# Antibody Fv variants against Desulfovibrio HPr

The target is the phosphocarrier protein HPr from Desulfovibrio.

Target sequence: MEDIEILPEGARLTLRLMMANGLHARPAARISKEAQRYRSSIRIISENGEADAKSILDVLSLAIPHNSLCTLEATGPDAREAVAAVGTIFLQQD

Starting Fv, with heavy (HC) and light (LC) chains each numbered sequentially: VH: QVQLVQSGAEVKKPGSSVKVSCKASGYTFIGYAYHWVRQAPGQGLEWMGIIFPTYGTAYYNQRFKGRVTITADESTSTAYMELSSLRSEDTAVYYCARFAKTTAIIRYWGQGTLVTVSS VL: DIVMTQTPLSLSVTPGQPASISCRSSQSVEDSIGTNRLHWYLQKPGQSPQLLIYKASNRASGVPDRFSGSGSGTDFTLKISRVEAEDVGVYYCMQSVNQRFTFGQGTKLEIK

Predicted complex (target, then binder):
Amino acid sequence: MEDIEILPEGARLTLRLMMANGLHARPAARISKEAQRYRSSIRIISENGEADAKSILDVLSLAIPHNSLCTLEATGPDAREAVAAVGTIFLQQD
Amino acid sequence: QVQLVQSGAEVKKPGSSVKVSCKASGYTFIGYAYHWVRQAPGQGLEWMGIIFPTYGTAYYNQRFKGRVTITADESTSTAYMELSSLRSEDTAVYYCARFAKTTAIIRYWGQGTLVTVSS
Amino acid sequence: DIVMTQTPLSLSVTPGQPASISCRSSQSVEDSIGTNRLHWYLQKPGQSPQLLIYKASNRASGVPDRFSGSGSGTDFTLKISRVEAEDVGVYYCMQSVNQRFTFGQGTKLEIK
Repeated sequence: MEDIEILPEGARLTLRLMMANGLHARPAARISKEAQRYRSSIRIISENGEADAKSILDVLSLAIPHNSLCTLEATGPDAREAVAAVGTIFLQQD
Repeated sequence: QVQLVQSGAEVKKPGSSVKVSCKASGYTFIGYAYHWVRQAPGQGLEWMGIIFPTYGTAYYNQRFKGRVTITADESTSTAYMELSSLRSEDTAVYYCARFAKTTAIIRYWGQGTLVTVSS
Repeated sequence: DIVMTQTPLSLSVTPGQPASISCRSSQSVEDSIGTNRLHWYLQKPGQSPQLLIYKASNRASGVPDRFSGSGSGTDFTLKISRVEAEDVGVYYCMQSVNQRFTFGQGTKLEIK
């Protein structure tokens, strides 16, 4: 969690998805709802592609399995806070 | 090869329901999302909704106001769309379609199912 | 709903000539990370729609390079550099930027 990388215009965090059933509907809804609280843009990047974290359909379409390595990348004035908040959801065990 | 094969044409009376099936083959069914799109005669395309079978979650076009139900059966690799309280304006070809993996892009389409609603 | 408006609605083209189709949206179809969620489909006579262009400018696999897409925000264009007989059909733009996908009304392309 403390590995948030600060960038000139944003922040980045690489972490593992700990949810046992992956990014299913409930955690995807939690992610999109939390991401929408922030002014920054927030991208979820995986081996399957990338998604707009504020879009539940986009997040679901990534089909990220349990224990997958993901990168959260935010750009904007609250990017560090956005990455931290969304990242906390990824690290939860459901 | 990816195939989506839909059930045959149906003739229905106003007020009844129709359930169209879409059987997937040539790939693993559960890992994709499935759209339903309809096309009235001589008209354009209208999105009805989407299901993610992995999660059992469906999202709908609000224009149908709870008349549409989209489901999936993993054991038969089949998605379903049910439209209730049919009206004559529901006469259309109904398509199922699959996302390209990893994106919300509709790539593969079934052959279409004509549903005719008439008295 | 985001309304997608295509122009022209009908197009008659001599083989070998270029064609251009416009798609305008009532709101930006750019998502919060800067991706234009605008796609183009061709429905050939008697067939299901097929994907041509995704995310404004990317050709789907198997689509000839005479097809190209451009634009951003609310204004998008599909171009065919040299129309061939197999290009006949109805072209649709579609947006997928929110939970409610919408199509343009279609542009019918015919050969003169």

All structures and binding outcomes described here are computed predictions, not measurements.

## Aromatic residues and their neighbors around target Leu57

Swapping in HC F52Y + LC F101Y is predicted to leave the Fv a weaker binder than the starting design, which serves as the first reference. In the reference, HC Phe52 lies against target Leu57 and Leu60, and LC Phe101 also meets target Leu57. Each mutation adds a hydroxyl, which may be costly to bury against leucines. The variant has no reliable modelled placement, and neither mutation can be blamed alone.

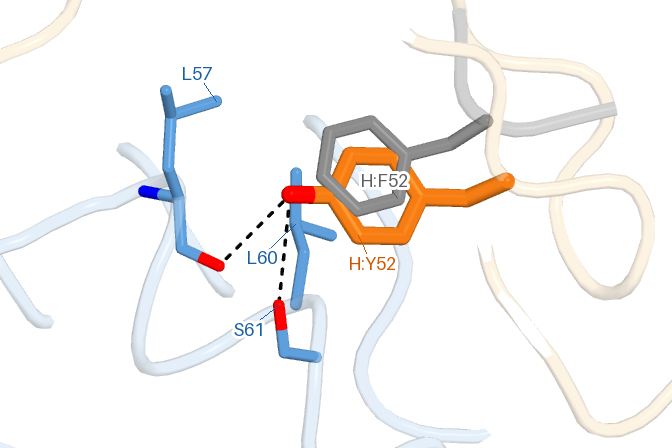
HC F52Y is shown with target Leu57, Leu60 and Ser61, with the old side chain in gray, the new one in orange and target residues in blue. Dashes in these pictures mark polar contacts in a single prediction; a bond that most other predictions lack is treated as absent in the text.

One would expect the HC Y59A + LC R37Y variant to bind far more weakly than the reference. HC Tyr59 covers target Ile56, Leu57 and Leu60, while LC Arg37 forms a salt bridge with target Asp58. The new contacts are uncertain, but alanine lacks the ring and tyrosine lacks the charge, so both interactions are plausibly lost.

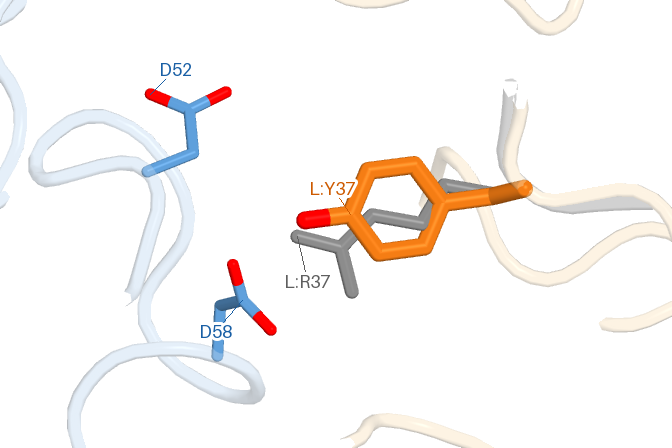
LC R37Y is laid onto the reference pose beside target Asp52 and Asp58.

HC F52I + HC F99R is predicted to impair binding. The reference phenylalanines contact one helical stretch of the target, HC Phe52 at Leu57 and Leu60 and HC Phe99 at Ser61. The variant cannot be positioned with confidence. A branched side chain may fit the leucines less well than a flat ring, or arginine may bring a charge that finds no partner.

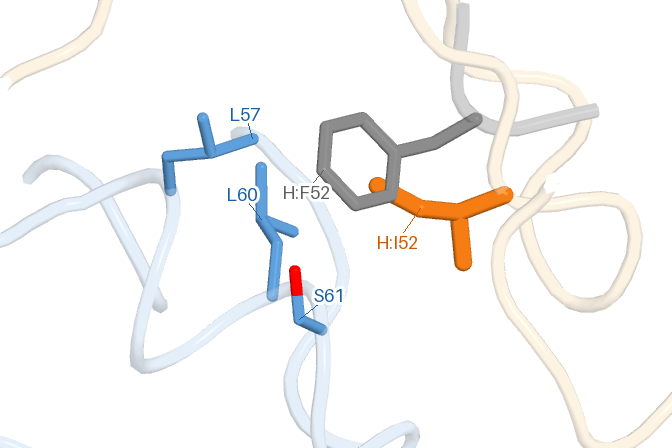
HC F52I is shown with target Leu57, Leu60 and Ser61.

Introducing HC T57W keeps the predicted affinity about the same. HC Thr57 rests against target Ala25, and tryptophan retains that contact while reaching target Leu60. The position appears to have room for a large ring, but the added contact brings no evident benefit, and the reference is unchanged.

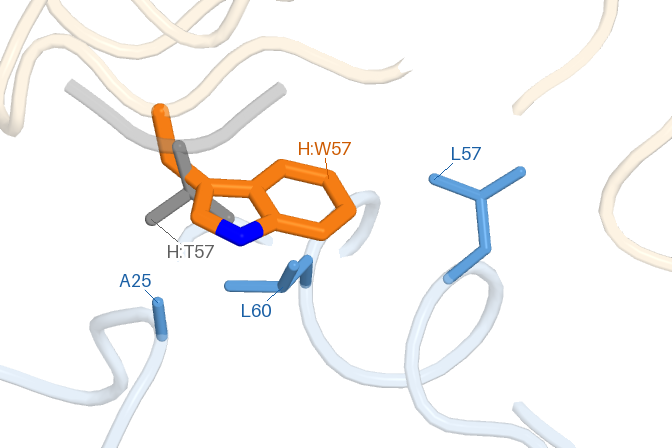
HC T57W is shown with target Ala25, Leu57 and Leu60.

## CDR-L1 at the target strands and CDR-H2 at the helices

Swapping in LC I33Y + LC Q99F is expected to give a weaker binder. LC Ile33 hydrogen-bonds through its backbone to target Arg43 and sits against target Arg43 and Asp52, while LC Gln99 contacts target Leu57. No dependable pose emerges for the variant, so the contacts cannot show which aromatic replacement is responsible.

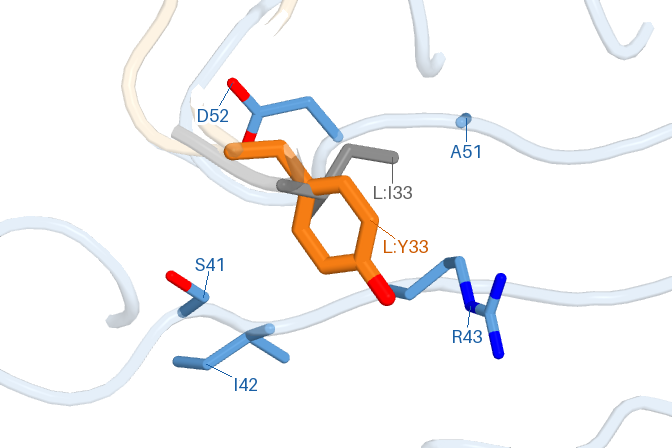
LC I33Y is shown with target Ser41, Ile42, Arg43 and Asp52.

The LC D31T variant would be expected to bind far more weakly than the reference. LC Asp31 touches target Asp52 and lies close to the negative charges of both target Asp52 and Asp58, so a neutral replacement might seem helpful. The variant's placement is unresolved, and the contacts do not explain the loss. An apparent charge repulsion is therefore not reason enough to remove a residue.

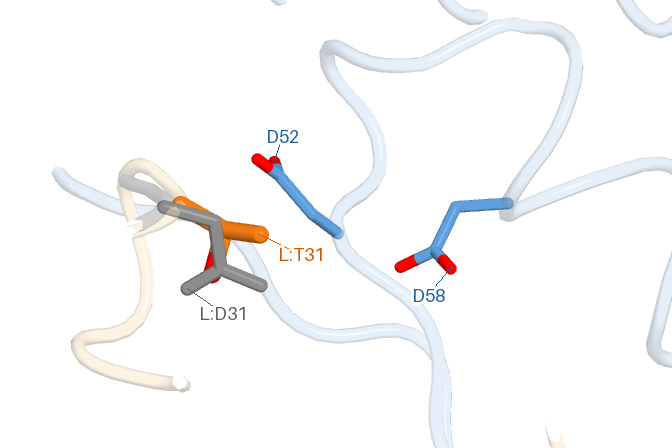
LC D31T is shown with target Asp52 and Asp58.

HC Y59M + LC S32R is expected to impair binding severely. The mutations remove the HC Tyr59 ring from target Ile56, Leu57 and Leu60 and replace LC Ser32, whose backbone and side chain both hydrogen-bond to target Asp52. Arginine could in principle pair with that aspartate, but it may be too long for the site. Without a trustworthy pose, neither effect is established.

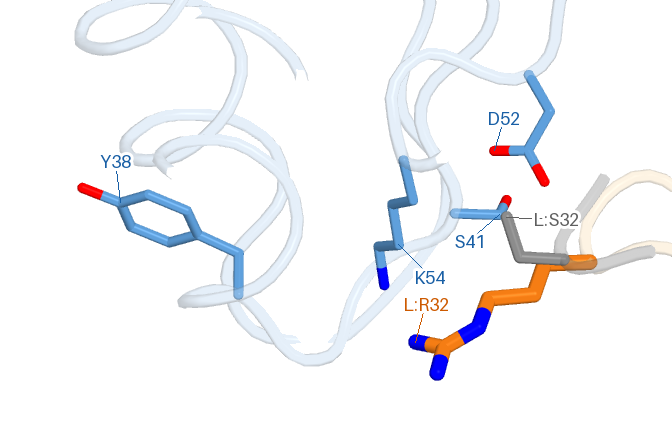
LC S32R is laid onto the reference pose beside target Tyr38, Ser41, Asp52 and Lys54.

Introducing HC F52Y + HC Y55K sharply lowers the predicted affinity. In the reference, HC Phe52 meets target Leu57 and Leu60, and HC Tyr55 lies over target Leu23 and His24. The variant has no well-defined binding mode. Lysine may be a poor substitute for the broad tyrosine ring, although HC F52Y, also present in an earlier variant predicted to be weaker, could share the blame.

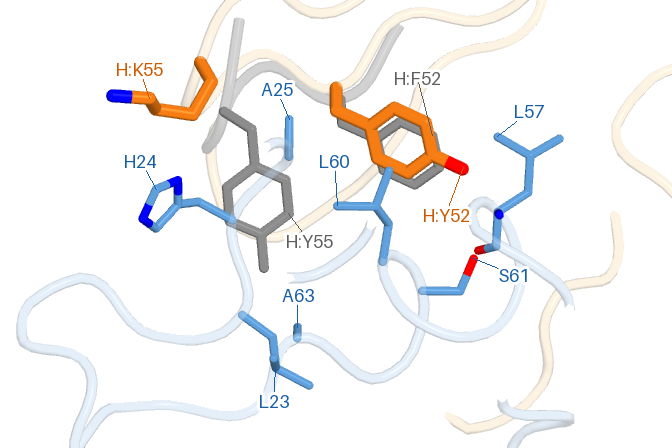
HC Y55K + HC F52Y is laid onto the reference pose near target Leu23, His24, Leu57 and Leu60.

Swapping in HC I50P + LC S32G is predicted to leave an about equally good binder. HC position 50 only grazes target Leu57, whether as isoleucine or proline. LC Gly32 gives up the side-chain hydrogen bond to target Asp52 but keeps the backbone one, suggesting that the serine hydroxyl is dispensable. The starting design remains the reference.

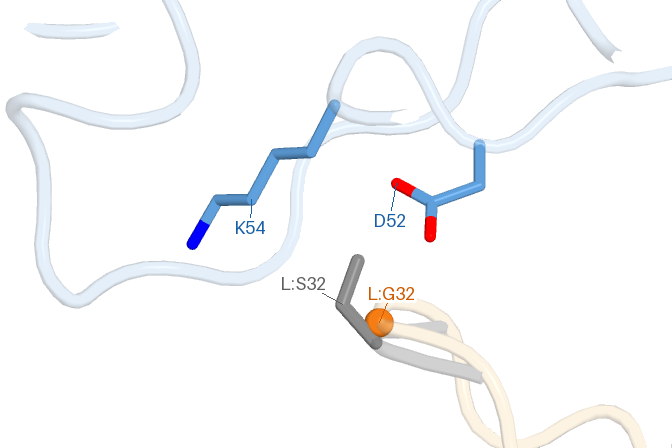
LC S32G is shown with target Asp52 and Lys54.

## CDR-L3 and CDR-H3 along target Ser55 to Ser61

One would expect the HC A104T + LC Q99D variant to bind more tightly than the reference. HC Ala104 only brushes target Asp58 and Ser61, whereas threonine settles against target Leu57. LC Asp99 keeps the glutamine's contact with target Leu57 and adds hydrogen bonds to target Ser55 and the backbone of target Ile56 and Leu57.

These last residues begin a helix, where free backbone NH groups commonly favor a short, negatively charged acceptor. That is a plausible source of the gain, though the threonine may also contribute. Both mutations are carried forward in the new reference.

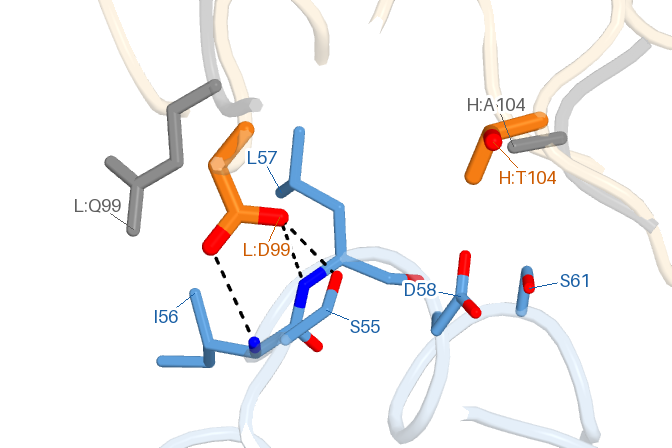
LC Q99D + HC A104T is shown with target Ser55, Ile56, Leu57, Asp58 and Ser61.

## The CDR-H2 and CDR-L1 flanks

HC Y55S + HC T57V is predicted to impair binding. In this reference, HC Tyr55 spans target Leu23, His24 and Leu60, but serine makes only a marginal contact with target Ala25. Valine preserves the contact of HC Thr57 with target Ala25, so the missing ring is the likelier cause. Elsewhere, HC Thr102 loses its packing against target Asn48, and LC Asp31 gains contact with target Asp52.

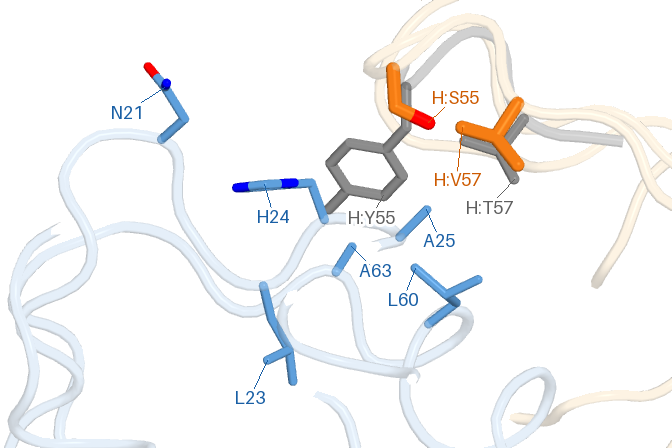
HC Y55S + HC T57V is shown with target Leu23, His24, Ala25 and Leu60.

Introducing LC I33Y alone lowers the predicted affinity. LC Ile33 here rests on target Asp52. Tyrosine instead lies along target Ser41, Ile42 and Arg43 and hydrogen-bonds to the backbone of target Arg43 and Glu73. Meanwhile, HC Ile50 loses target Leu57 and HC Thr104 gains target Asp58. The ring may shift the Fv unfavorably, and its more extensive contacts do not make a better design.

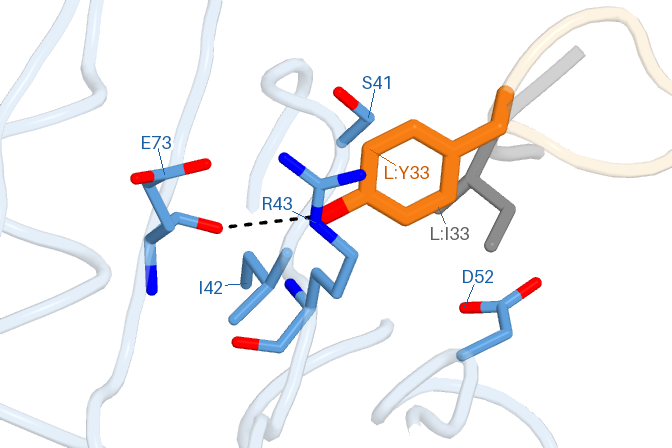
LC I33Y is shown with target Ser41, Ile42, Arg43, Asp52 and Glu73.

Swapping in HC F52H is predicted to leave a much weaker binder. HC Phe52 presents a nonpolar face to target Leu57 and Leu60, and the histidine variant cannot be placed reliably. A smaller, more polar ring presumably suits these leucines poorly. Together with the paired variants carrying tyrosine or isoleucine here, this suggests that both the shape and the hydrophobicity of phenylalanine matter.

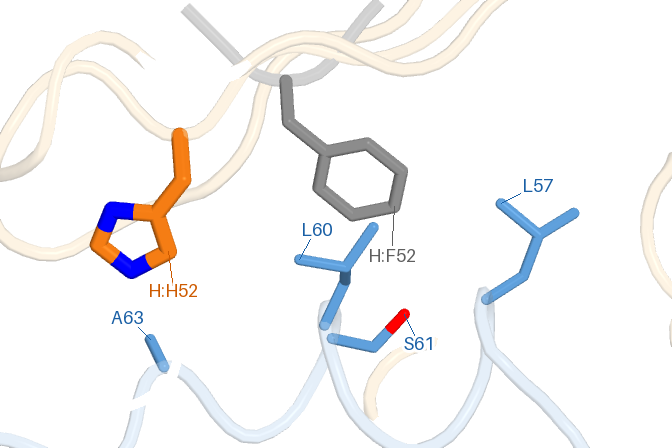
HC F52H is shown with target Leu57, Leu60, Ser61 and Ala63.

One would expect the LC S32K variant to bind far more weakly than the reference. LC Ser32 hydrogen-bonds to target Asp52 and touches target Lys54. The new geometry is uncertain, but lysine may crowd the site or be repelled by target Lys54. Either reading fits the earlier variants, in which glycine is tolerated and arginine accompanies a large loss.

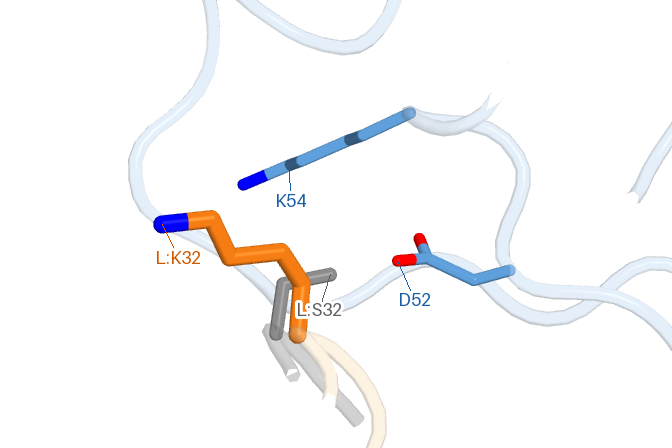
LC S32K is shown with target Asp52 and Lys54.

## CDR-H3 near target Asn48, Ser61 and Leu62

HC T102H is predicted to improve binding greatly. HC Thr102 contacts target Asn48 and hydrogen-bonds to its backbone. Histidine stays against that residue but bonds to the backbone of target Leu62, so its polar ring appears to bridge a target loop and the end of the helix.

Other contacts shift as well. HC Thr104 gains packing and a hydrogen bond with target Asp58, and HC Tyr55 trades target Leu23 for Ala25. HC Ile50 loses target Leu57, and HC Tyr59 loses target Leu60. This variant becomes the reference.

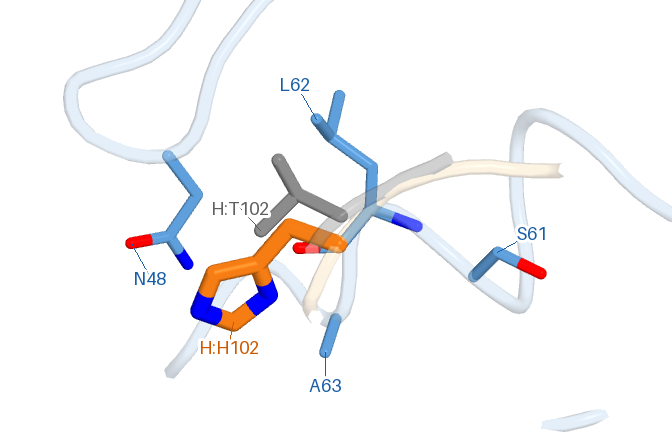
HC T102H is shown with target Asn48, Ser61, Leu62 and Ala63.

Introducing HC Y59E + HC F99W leaves the predicted affinity roughly unchanged. Glutamate gives up the contact of HC Tyr59 with target Leu57. Tryptophan presses against target Leu57 and Ser61, where HC Phe99 scarcely reaches the serine. Hydrogen bonds from HC Thr103 to target Ser61 and from HC Thr104 to target Asp58 also disappear. Gains and losses may cancel, and neither mutation is retained.

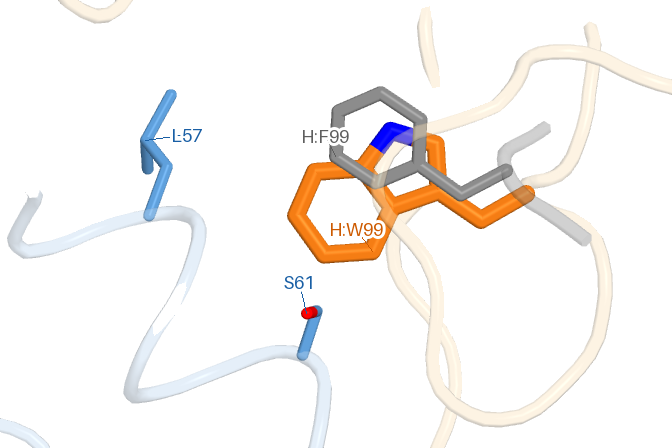
HC F99W is shown with target Leu57 and Ser61.

Swapping in HC F99A + LC E30V is predicted to give a stronger binder. HC Ala99 loses the phenylalanine's faint contact with target Ser61, and LC position 30 has no persistent target contact before or after. Elsewhere, HC Ile50 regains target Leu57, HC Phe52 reaches target Ser61, and HC Tyr55 returns from target Ala25 to Leu23. The hydrogen bonds from HC Thr103 and HC Thr104 are lost.

Direct contacts do not explain the gain. Removing the ring may let nearby loops settle, or removing the glutamate may ease repulsion from the target's aspartates. Both mutations pass into the reference.

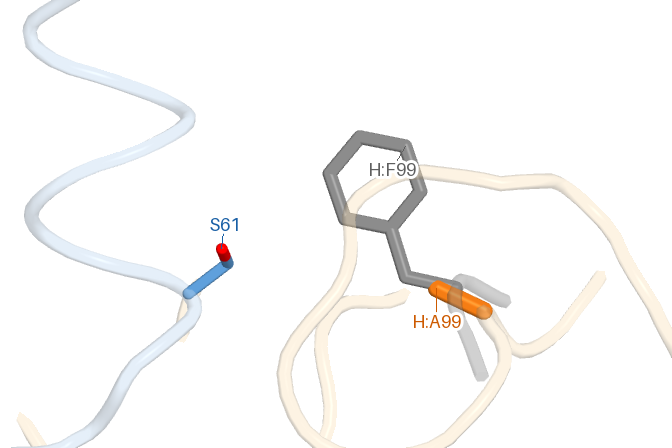
HC F99A is shown with target Ser61.

## CDR-L3 at the start of the target helix

One would expect the LC D99W variant to bind far more weakly than the reference. Tryptophan still touches target Leu57 but loses the aspartate's hydrogen bonds to target Ser55 and the backbone of target Ile56 and Leu57. HC His102 also loses a hydrogen bond to the backbone of target Ser61. This single mutation supports the inference that the site favors a compact acceptor over hydrophobic bulk, and LC Asp99 is kept.

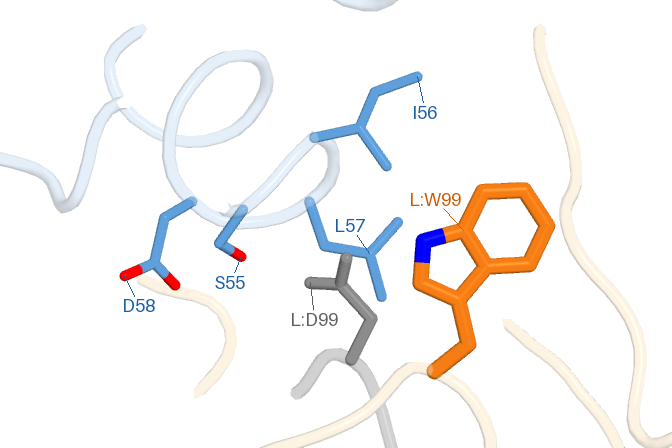
LC D99W is shown with target Ser55, Ile56, Leu57 and Asp58.

## The interface as a whole

The best design carries HC F99A + HC T102H + HC A104T + LC E30V + LC Q99D. It is predicted to bind far better than the starting Fv, and its interface is modelled with confidence.

Final sequence: VH: QVQLVQSGAEVKKPGSSVKVSCKASGYTFIGYAYHWVRQAPGQGLEWMGIIFPTYGTAYYNQRFKGRVTITADESTSTAYMELSSLRSEDTAVYYCARAAKHTTIIRYWGQGTLVTVSS VL: DIVMTQTPLSLSVTPGQPASISCRSSQSVVDSIGTNRLHWYLQKPGQSPQLLIYKASNRASGVPDRFSGSGSGTDFTLKISRVEAEDVGVYYCMQSVNDRFTFGQGTKLEIK

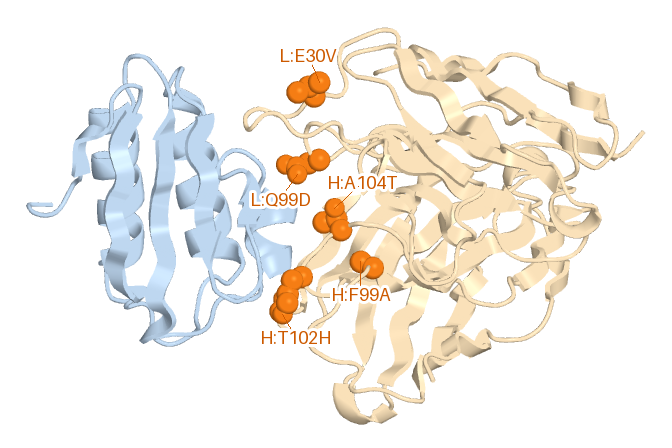
The final complex is shown with the target in pale blue, the Fv in pale orange and the side chains that differ from the start as orange spheres.

The predictions favor a binder that covers the target's Leu57 and Leu60 with nonpolar surface and hydrogen-bonds to both ends of their helix. HC Phe52 appears central to the cover, supported by HC Ile50, HC Tyr59, HC Thr104 and LC Phe101, while the ring of HC Tyr55 extends it to target Leu23 and His24. At the start of the helix, the favored partner is a short carboxylate, LC Asp99. At the other end it is HC His102, which in the final model hydrogen-bonds to target Asn48 and the backbone of target Ser61 and Leu62.

Around target Asp52 and Asp58, the predictions favor a small residue at LC 32, isoleucine at LC 33 and, despite its charge, aspartate at LC 31. The LC Arg37 salt bridge also seems worth keeping, although it is changed only alongside another mutation. HC 57 tolerates a large side chain, and HC 99 does not appear to need one.

The predictions disfavor a polar ring at HC 52, loss of the ring at HC 55, long positive side chains at LC 32, and bulky aromatics at LC 33 or LC 99. On this target, they reward well-placed polar groups around a preserved hydrophobic center more than added bulk.